Mutating a nanobody against a DUF2508 family protein from Eubacteriales

Target: MMEHTDANKHVLKLSEEKQHEHLLDEIKEVSRLLACNRQWFELESNQDMIEACIYEDRALQARYRHLLDVAKQQGIAVPPFETYF

Starting nanobody, numbered sequentially along its chain: QVQLQESGGGLVQAGGSLRLSCAASGSVSSNNEVTWYRQAPGKQREWVATMFPDGTLLYASSVEGRFTLSRDNAKNTVYLQMNSLKPEDTAVYYCNLYDGGRDYWGQGTQVTVSS

Structure prediction before any mutation:
């Protein structure tokens, strides 16, 4: 009985740590995508493609805000040097 | 609700300068994106410049080096400084503000550059 309880705590702790690592990786990835899209934006001259870059940037910003909200709700600190905004 | 008012347009000689203002009133999120567009009669609306929420500035190649974005946060106003104006810059200039959920548009301000 006690061994099951201790093993369950260990598994839950590991699952939490993997969930936090995944969330931080997603935040970092969205930050990279934002930077890449803005670089492409600077090179683009077609008005329809520029409009596409604007809407892509807005979509990525919404994802970024969502991920930061999730981190806040779970008490996860986002390291300052990994935040690109 | 946010309302935008463009101003600063007018008639100017080629080579001259104008400063356009995009003033926002109402409950304006500090995390907004402001874009200037322009449209000449019978032409497609053209992107001019964007100020992103993080302060990044992007310009269309046709205006880069001549136009400059700036902001006065106390007045909730974004400026477009237009230098070395050319007749091909003649258009109605519109500002757009995106607050993360909605787009807001002003009524536009006419810029006319005579040769």
């Amino acid at each position: 009985m006690m061994e099951h309880t201790d093993a369950n705590k260990h598994v839950l702790k590991l699952s939490e740590e993997k969930q936090h690592e995944h969330l931080l990786d997603e935040i970092k990835e969205v930050s990279r995508l934002l930077a890449c899209n803005r670089q492409w934006f600077e090179l683009e001259s077609n008005q329809d493609m520029i409009e596409a870059c604007i809407y892509e940037d807005r979509a990525l910003q919404a994802r970024y805000r969502h991920l930061l909200d999730v981190a806040k709700q779970q008490g996860i600190a986002v390291p300052p040097f990994e935040t690109y905004f | 609700q946010v309302q935008l008012q463009e101003s600063g347009g007018g008639l100017v000689q080629a080579g001259g300068s104008l400063r356009l203002s995009c003033a926002a009133s109402g409950s304006v999120s500090s995390n907004n994106e402001v874009t200037w567009y322009r449209q000449a009669p019978g032409k497609q609306r053209e992107w001019v410049a964007t100020m992103f929420p993080d302060g990044t500035l992007l310009y269309a190649s046709s205006v880069e080096g001549r136009f400059t974005l700036s902001r006065d946060n106390a007045k909730n106003t974004v400026y477009l400084q237009m230098n070395s104006l050319k007749p091909e810059d003649t258009a109605v200039y519109y500002c757009n503000l995106y607050d993360g959920g909605r787009d807001y548009w002003g009524q536009g301000t006419q810029v006319t550059v005579s040769s």

All structures and effects on binding described here are predicted by computation, and none has been measured.

1. The first candidate is T56R, in the binder's CDR2, where threonine only grazes target R38. The mutation is predicted to destabilize the complex. No reliable binding mode emerges, so there are no new contacts to examine. One possibility is that the added positive charge is repelled by R38. The starting sequence remains the working design.

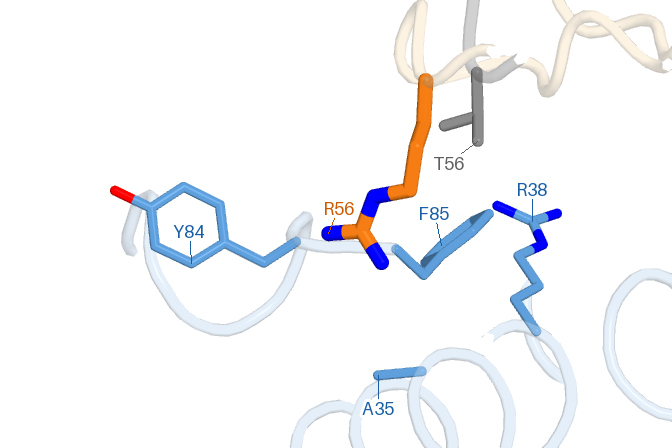
T56R near target R38, Y84 and F85, with the old side chain in gray, the new one in orange and target residues in blue. In every panel, a dashed line is a polar contact in that particular model; the description keeps to bonds found in a majority of the models.

2. T56F replaces the same threonine, again at the edge of target R38. Predicted affinity is about level, and the mutation is not kept. The candidate's placement on the target is uncertain, so we cannot say what the aromatic ring touches.

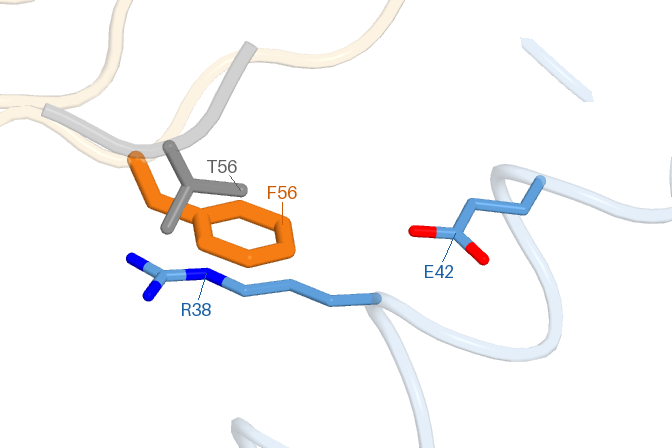
T56F with target R38 and E42.

3. F52M+L57I changes two CDR2 residues. F52 rests against target R38, F41 and D57, while L57 makes no lasting contact. The pair is expected to enhance affinity and enters the working design. M52 meets the same three residues, and I57 stays off the target. Binder Q44 and T56 gain packing on target Q47 and R38, respectively, while N96 and G100 lose hydrogen bonds to target R58 and R65. Flexible methionine may fit better than a rigid ring, but this candidate cannot separate the two mutations.

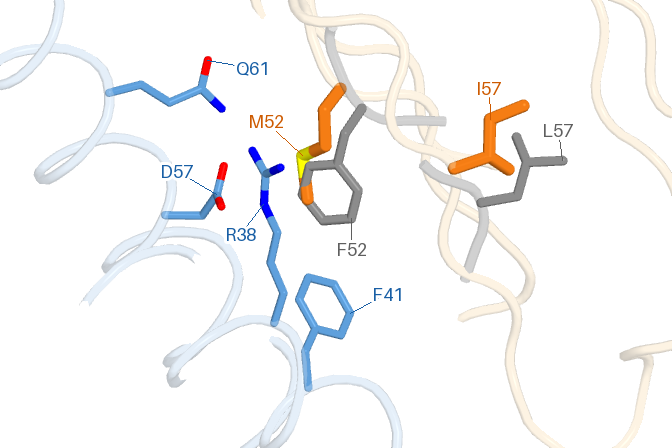
F52M+L57I with target R38, F41, D57 and Q61.

4. M52N+D103W alters the methionine lying against target R38, F41 and D57, together with a CDR3 aspartate that forms a salt bridge with target R58. Predicted affinity falls steeply, and the pair is dropped. No dependable pose is found. Asparagine offers less nonpolar surface and tryptophan cannot form the salt bridge, so either could be responsible.

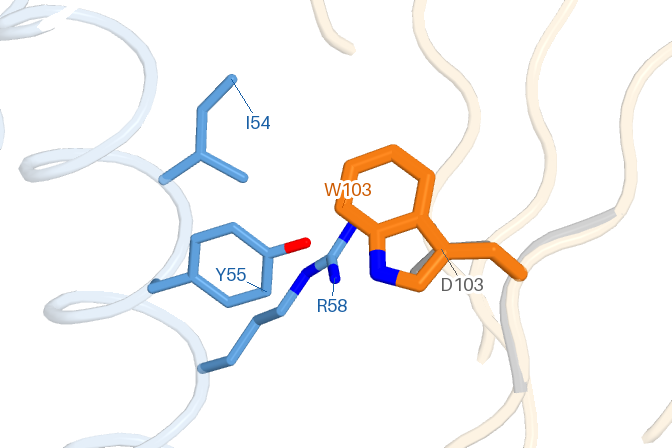
D103W laid onto the earlier design's pose, with target I54, Y55 and R58.

5. E33Q removes a charge from CDR1. The glutamate lies against target R58 and pairs with it, but also sits close to the like charge of target D57. This candidate is predicted to destabilize the complex severely, and E33 stays. The model cannot place the binder with confidence. In the present design, the attraction to R58 may be worth more than relief from D57.

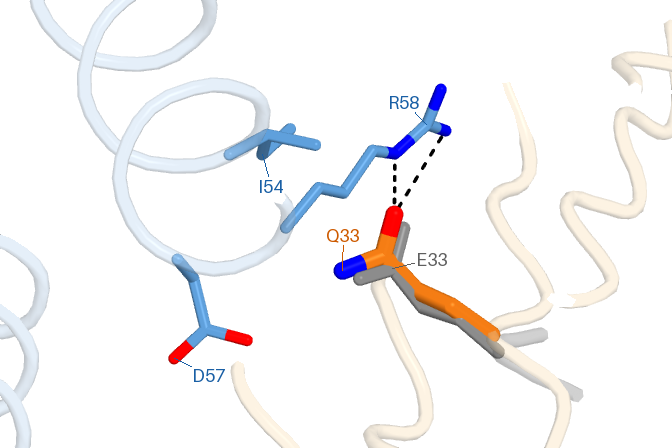
E33Q with target I54, D57 and R58.

6. Y98W enlarges a CDR3 aromatic residue that leans on target R58. It is expected to reduce affinity and is set aside. W98 keeps that contact and also reaches target Q61. Binder N96 regains its hydrogen bond to R58, while T56 loses its packing against target R38. These exchanges do not clearly explain the result, a reminder that touching more residues need not help.

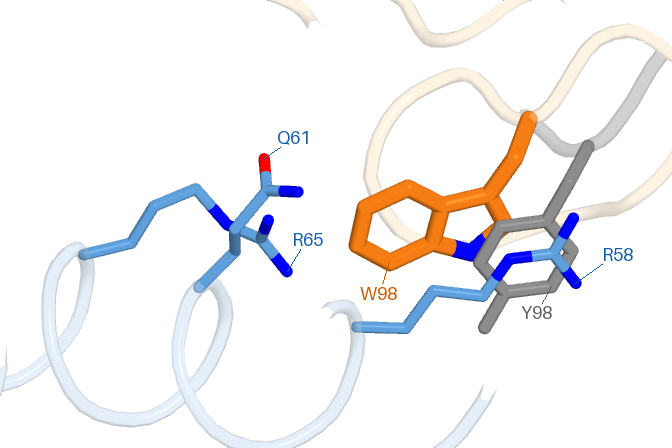
Y98W with target R58, Q61 and R65.

7. T56R is tried in the design carrying M52 and I57, where the threonine both touches target R38 and hydrogen bonds to it. Predicted affinity falls sharply, so T56 is retained. Once more there is no trustworthy pose. Exchanging a hydrogen bond to R38 for a like charge beside it is a plausible cause.

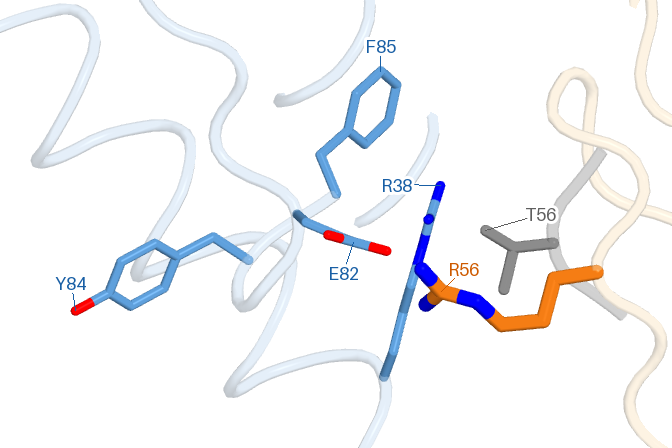
T56R with target R38, E82, Y84 and F85.

8. L58Q puts an amide in place of a CDR2 leucine that contacts target R38, F41 and E42. The mutation is predicted to stabilize the complex and joins the working design. Q58 hydrogen bonds to the backbone of target F41, E42 and E44, where a helix gives way to a loop, and nestles against F41 and I50. The binder shifts: its framework W47 gives up F41 and a backbone hydrogen bond to target Q47, and now lies against target Q47, E51 and I54. Binder Q44 loses its contact with Q47. Helix ends expose unpaired backbone groups, and glutamine probably gains by satisfying them as leucine cannot.

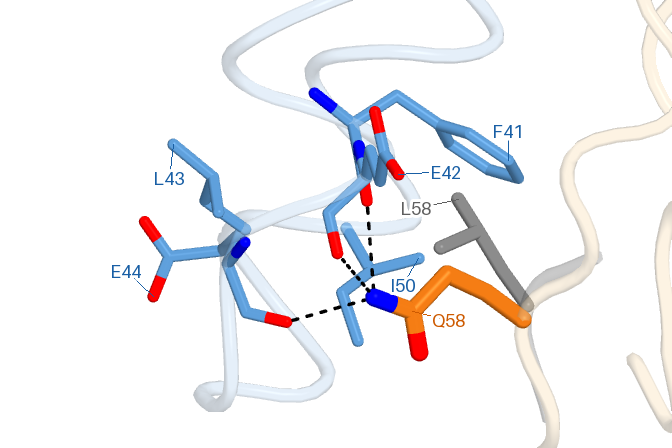
L58Q with the old binder laid onto the new pose, showing target F41, E42, L43, E44 and I50.

9. E33K+D103L replaces two acidic residues that both form salt bridges with target R58, E33 also lying near target D57. A large reduction in affinity is expected, and neither mutation is carried forward. The binding mode is unresolved. Lysine might suit D57, but R58 would lose both partners and gain a positive neighbor, which likely outweighs any benefit.

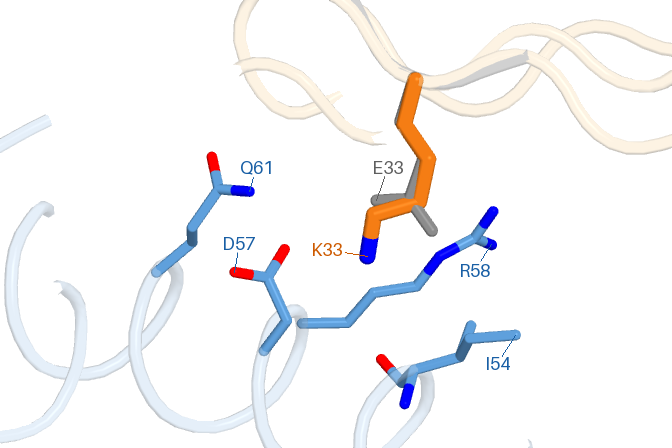
E33K laid onto the earlier design's pose, with target I54, D57, R58 and Q61.

10. T56I revisits the threonine, which in the shifted pose sits against target F41 and E42. Predicted affinity hardly moves, and the working design keeps T56. Isoleucine touches the same two residues. Both side chains branch at the beta carbon, and the result suggests that the hydroxyl contributes little here.

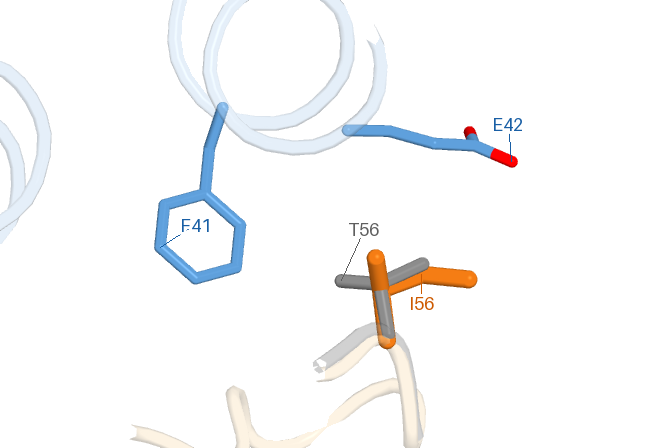
T56I with target F41 and E42.

11. D103G removes the side chain that pairs with target R58. It is predicted to destabilize the complex greatly and is discarded. No convincing pose remains. Because this mutation comes alone, it shows that the design depends on D103, probably for its salt bridge, although glycine may also loosen CDR3.

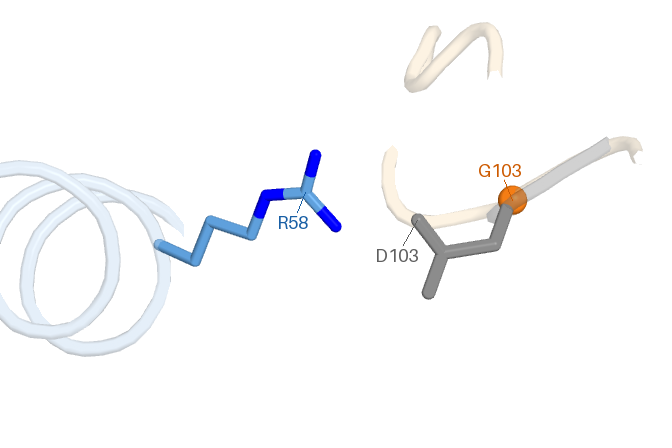
D103G laid onto the earlier design's pose, with target R58.

12. P53V+N96I changes a CDR2 proline resting on target R38 and a CDR3 asparagine currently hydrogen bonded to target R58. Predicted affinity falls, and the pair is left behind. V53 only brushes target R38, Q61 and F85, and I96 has no consistent partner. Binder M52 and D54 gain contact with R38, but W47 leaves target E51 and G100 loses the backbone hydrogen bond it had recovered with target R65. Lost hydrogen bonds or a less rigid CDR2 could account for the decline.

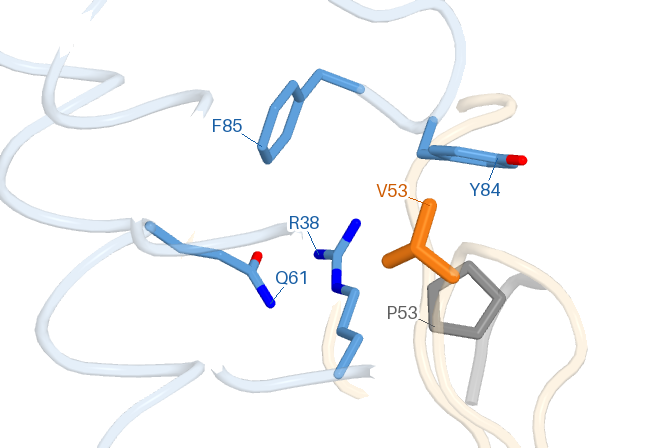
P53V with target R38, Q61, Y84 and F85.

13. M52F restores the original phenylalanine where methionine now lies against target F41, I54 and D57. This is expected to reduce affinity substantially, so M52 stays. The ring contacts target R38, F41 and D57 but misses I54, and the binder moves. Its W47 leaves the packing with target Q47, E51 and I54 and resumes its original contacts with F41 and Q47, while binder E46 again touches Q47. The ring seems incompatible with the pose adopted after L58Q, which supports a role for methionine independent of L57I.

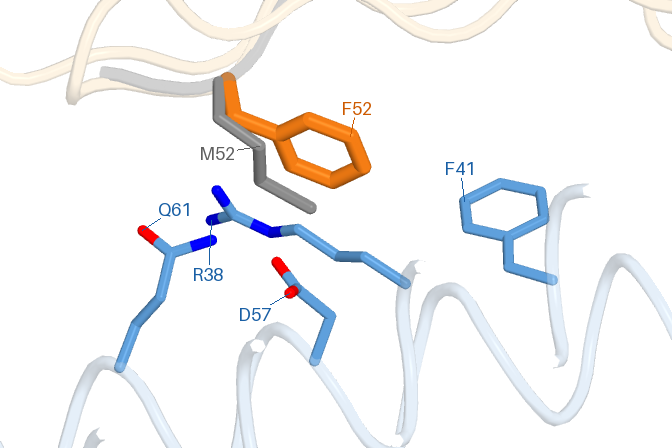
M52F with the old binder laid onto the new pose, showing target R38, F41, D57 and Q61.

14. T56R+G100D adds a charge to each of two loops. T56 touches target F41 and E42, and G100, in CDR3, hydrogen bonds through its backbone to target R65. Predicted affinity rises, and both mutations pass into the working design. R56 stretches along target R38, Q39, F41 and E42 and forms a salt bridge with E42, while D100 makes only glancing contact with R65. Binder M52 and D54 also gain packing against R38. The shift after L58Q may have given arginine an acidic partner it lacked in candidates 1 and 7, though G100D could equally contribute.

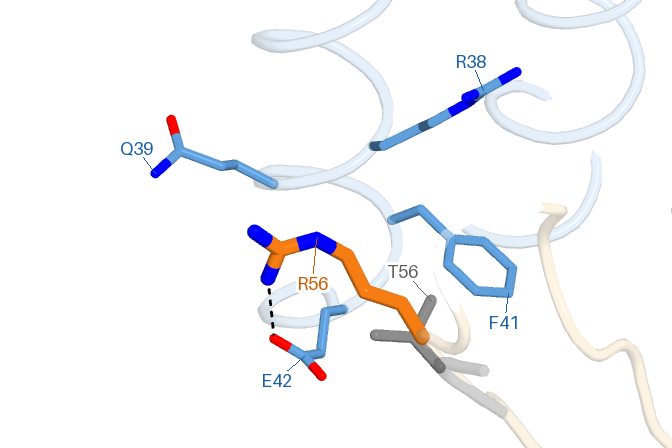
T56R with target R38, Q39, F41 and E42.

15. E33Q is tested in this new background, with the glutamate still paired to target R58 and close to target D57. It is predicted to stabilize the complex and is adopted. Q33 hydrogen bonds to both residues and to the backbone of target I54, and binder D100 now forms a salt bridge with target R65. An amide can donate and accept hydrogen bonds, so it plausibly serves both charges without repulsion. The contrast with candidate 5 suggests that this works only once other contacts hold the binder in position.

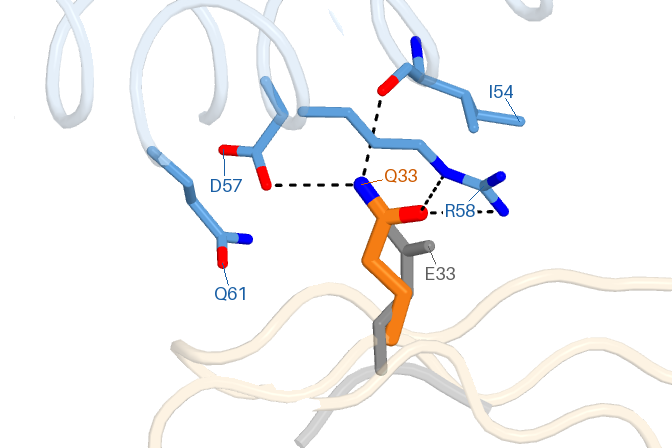
E33Q with target I54, D57, R58 and Q61.

16. G101R adds a long side chain to CDR3, where glycine scarcely reaches target R65. Affinity is expected to stay much the same, and the working design is unchanged. R101 lies against R65, bringing two positive charges together. Binder N31 gains a backbone hydrogen bond to target Q61, but D103 loses its salt bridge with target R58. The gains and costs appear to cancel.

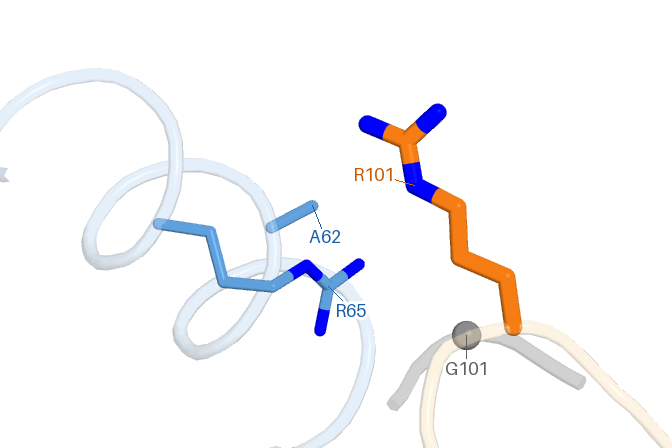
G101R with target A62 and R65.

17. M52L+R56Y replaces the methionine touching target R38, F41, I54 and D57, and the arginine that spans target R38, Q39, F41 and E42 and pairs with E42. The combination is predicted to destabilize the complex strongly and is not kept. L52 reaches only R38 and F41. Y56 retains R38, F41 and E42 but loses Q39 and the salt bridge, while binder D54 exchanges packing for a salt bridge with R38. Leucine's shorter reach and tyrosine's lack of charge may both matter.

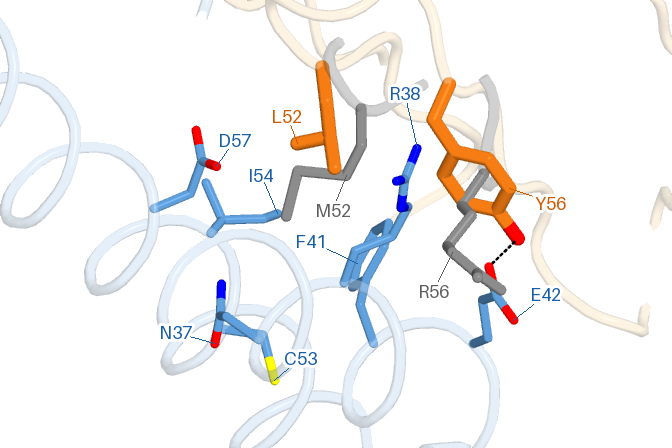
M52L+R56Y with target N37, R38, F41, E42, C53, I54 and D57.

The best design overall is candidate 15, which carries E33Q+F52M+T56R+L57I+L58Q+G100D. Its predicted affinity is far above that of the starting nanobody, and its interface is modelled with confidence.

Final sequence: QVQLQESGGGLVQAGGSLRLSCAASGSVSSNNQVTWYRQAPGKQREWVATMMPDGRIQYASSVEGRFTLSRDNAKNTVYLQMNSLKPEDTAVYYCNLYDDGRDYWGQGTQVTVSS

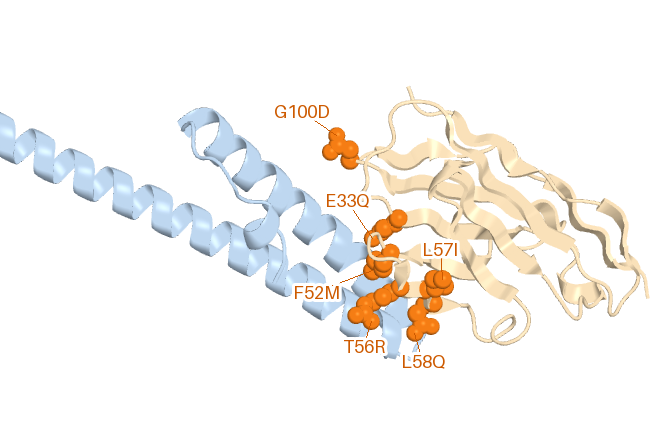
The final complex, with the target in pale blue, the binder in pale orange and side chains that differ from the start as orange spheres.

The predictions favor a binder that covers the nonpolar patch of target F41, I50 and I54 and complements the charges around it. Binder W47, T50 and M52 supply much of that cover, and position 52 does best with long, flexible methionine. Glutamine at binder position 58 satisfies the target backbone around F41, E42 and E44. With these in place, the favored design has arginine at 56 facing target E42, glutamine at 33 between target D57 and R58, and aspartate at 100 facing target R65. Target R58 is best served by keeping binder D103 and Y98, and binder P53 and D54 rest against target R38.

The predictions argue against removing the acid at binder position 103, restoring phenylalanine at 52 or enlarging Y98 to tryptophan, and they show no benefit from arginine at 101. They also caution against making T56R or E33Q in an otherwise little-changed starting design, since each appears in an improved candidate only after the pose has shifted.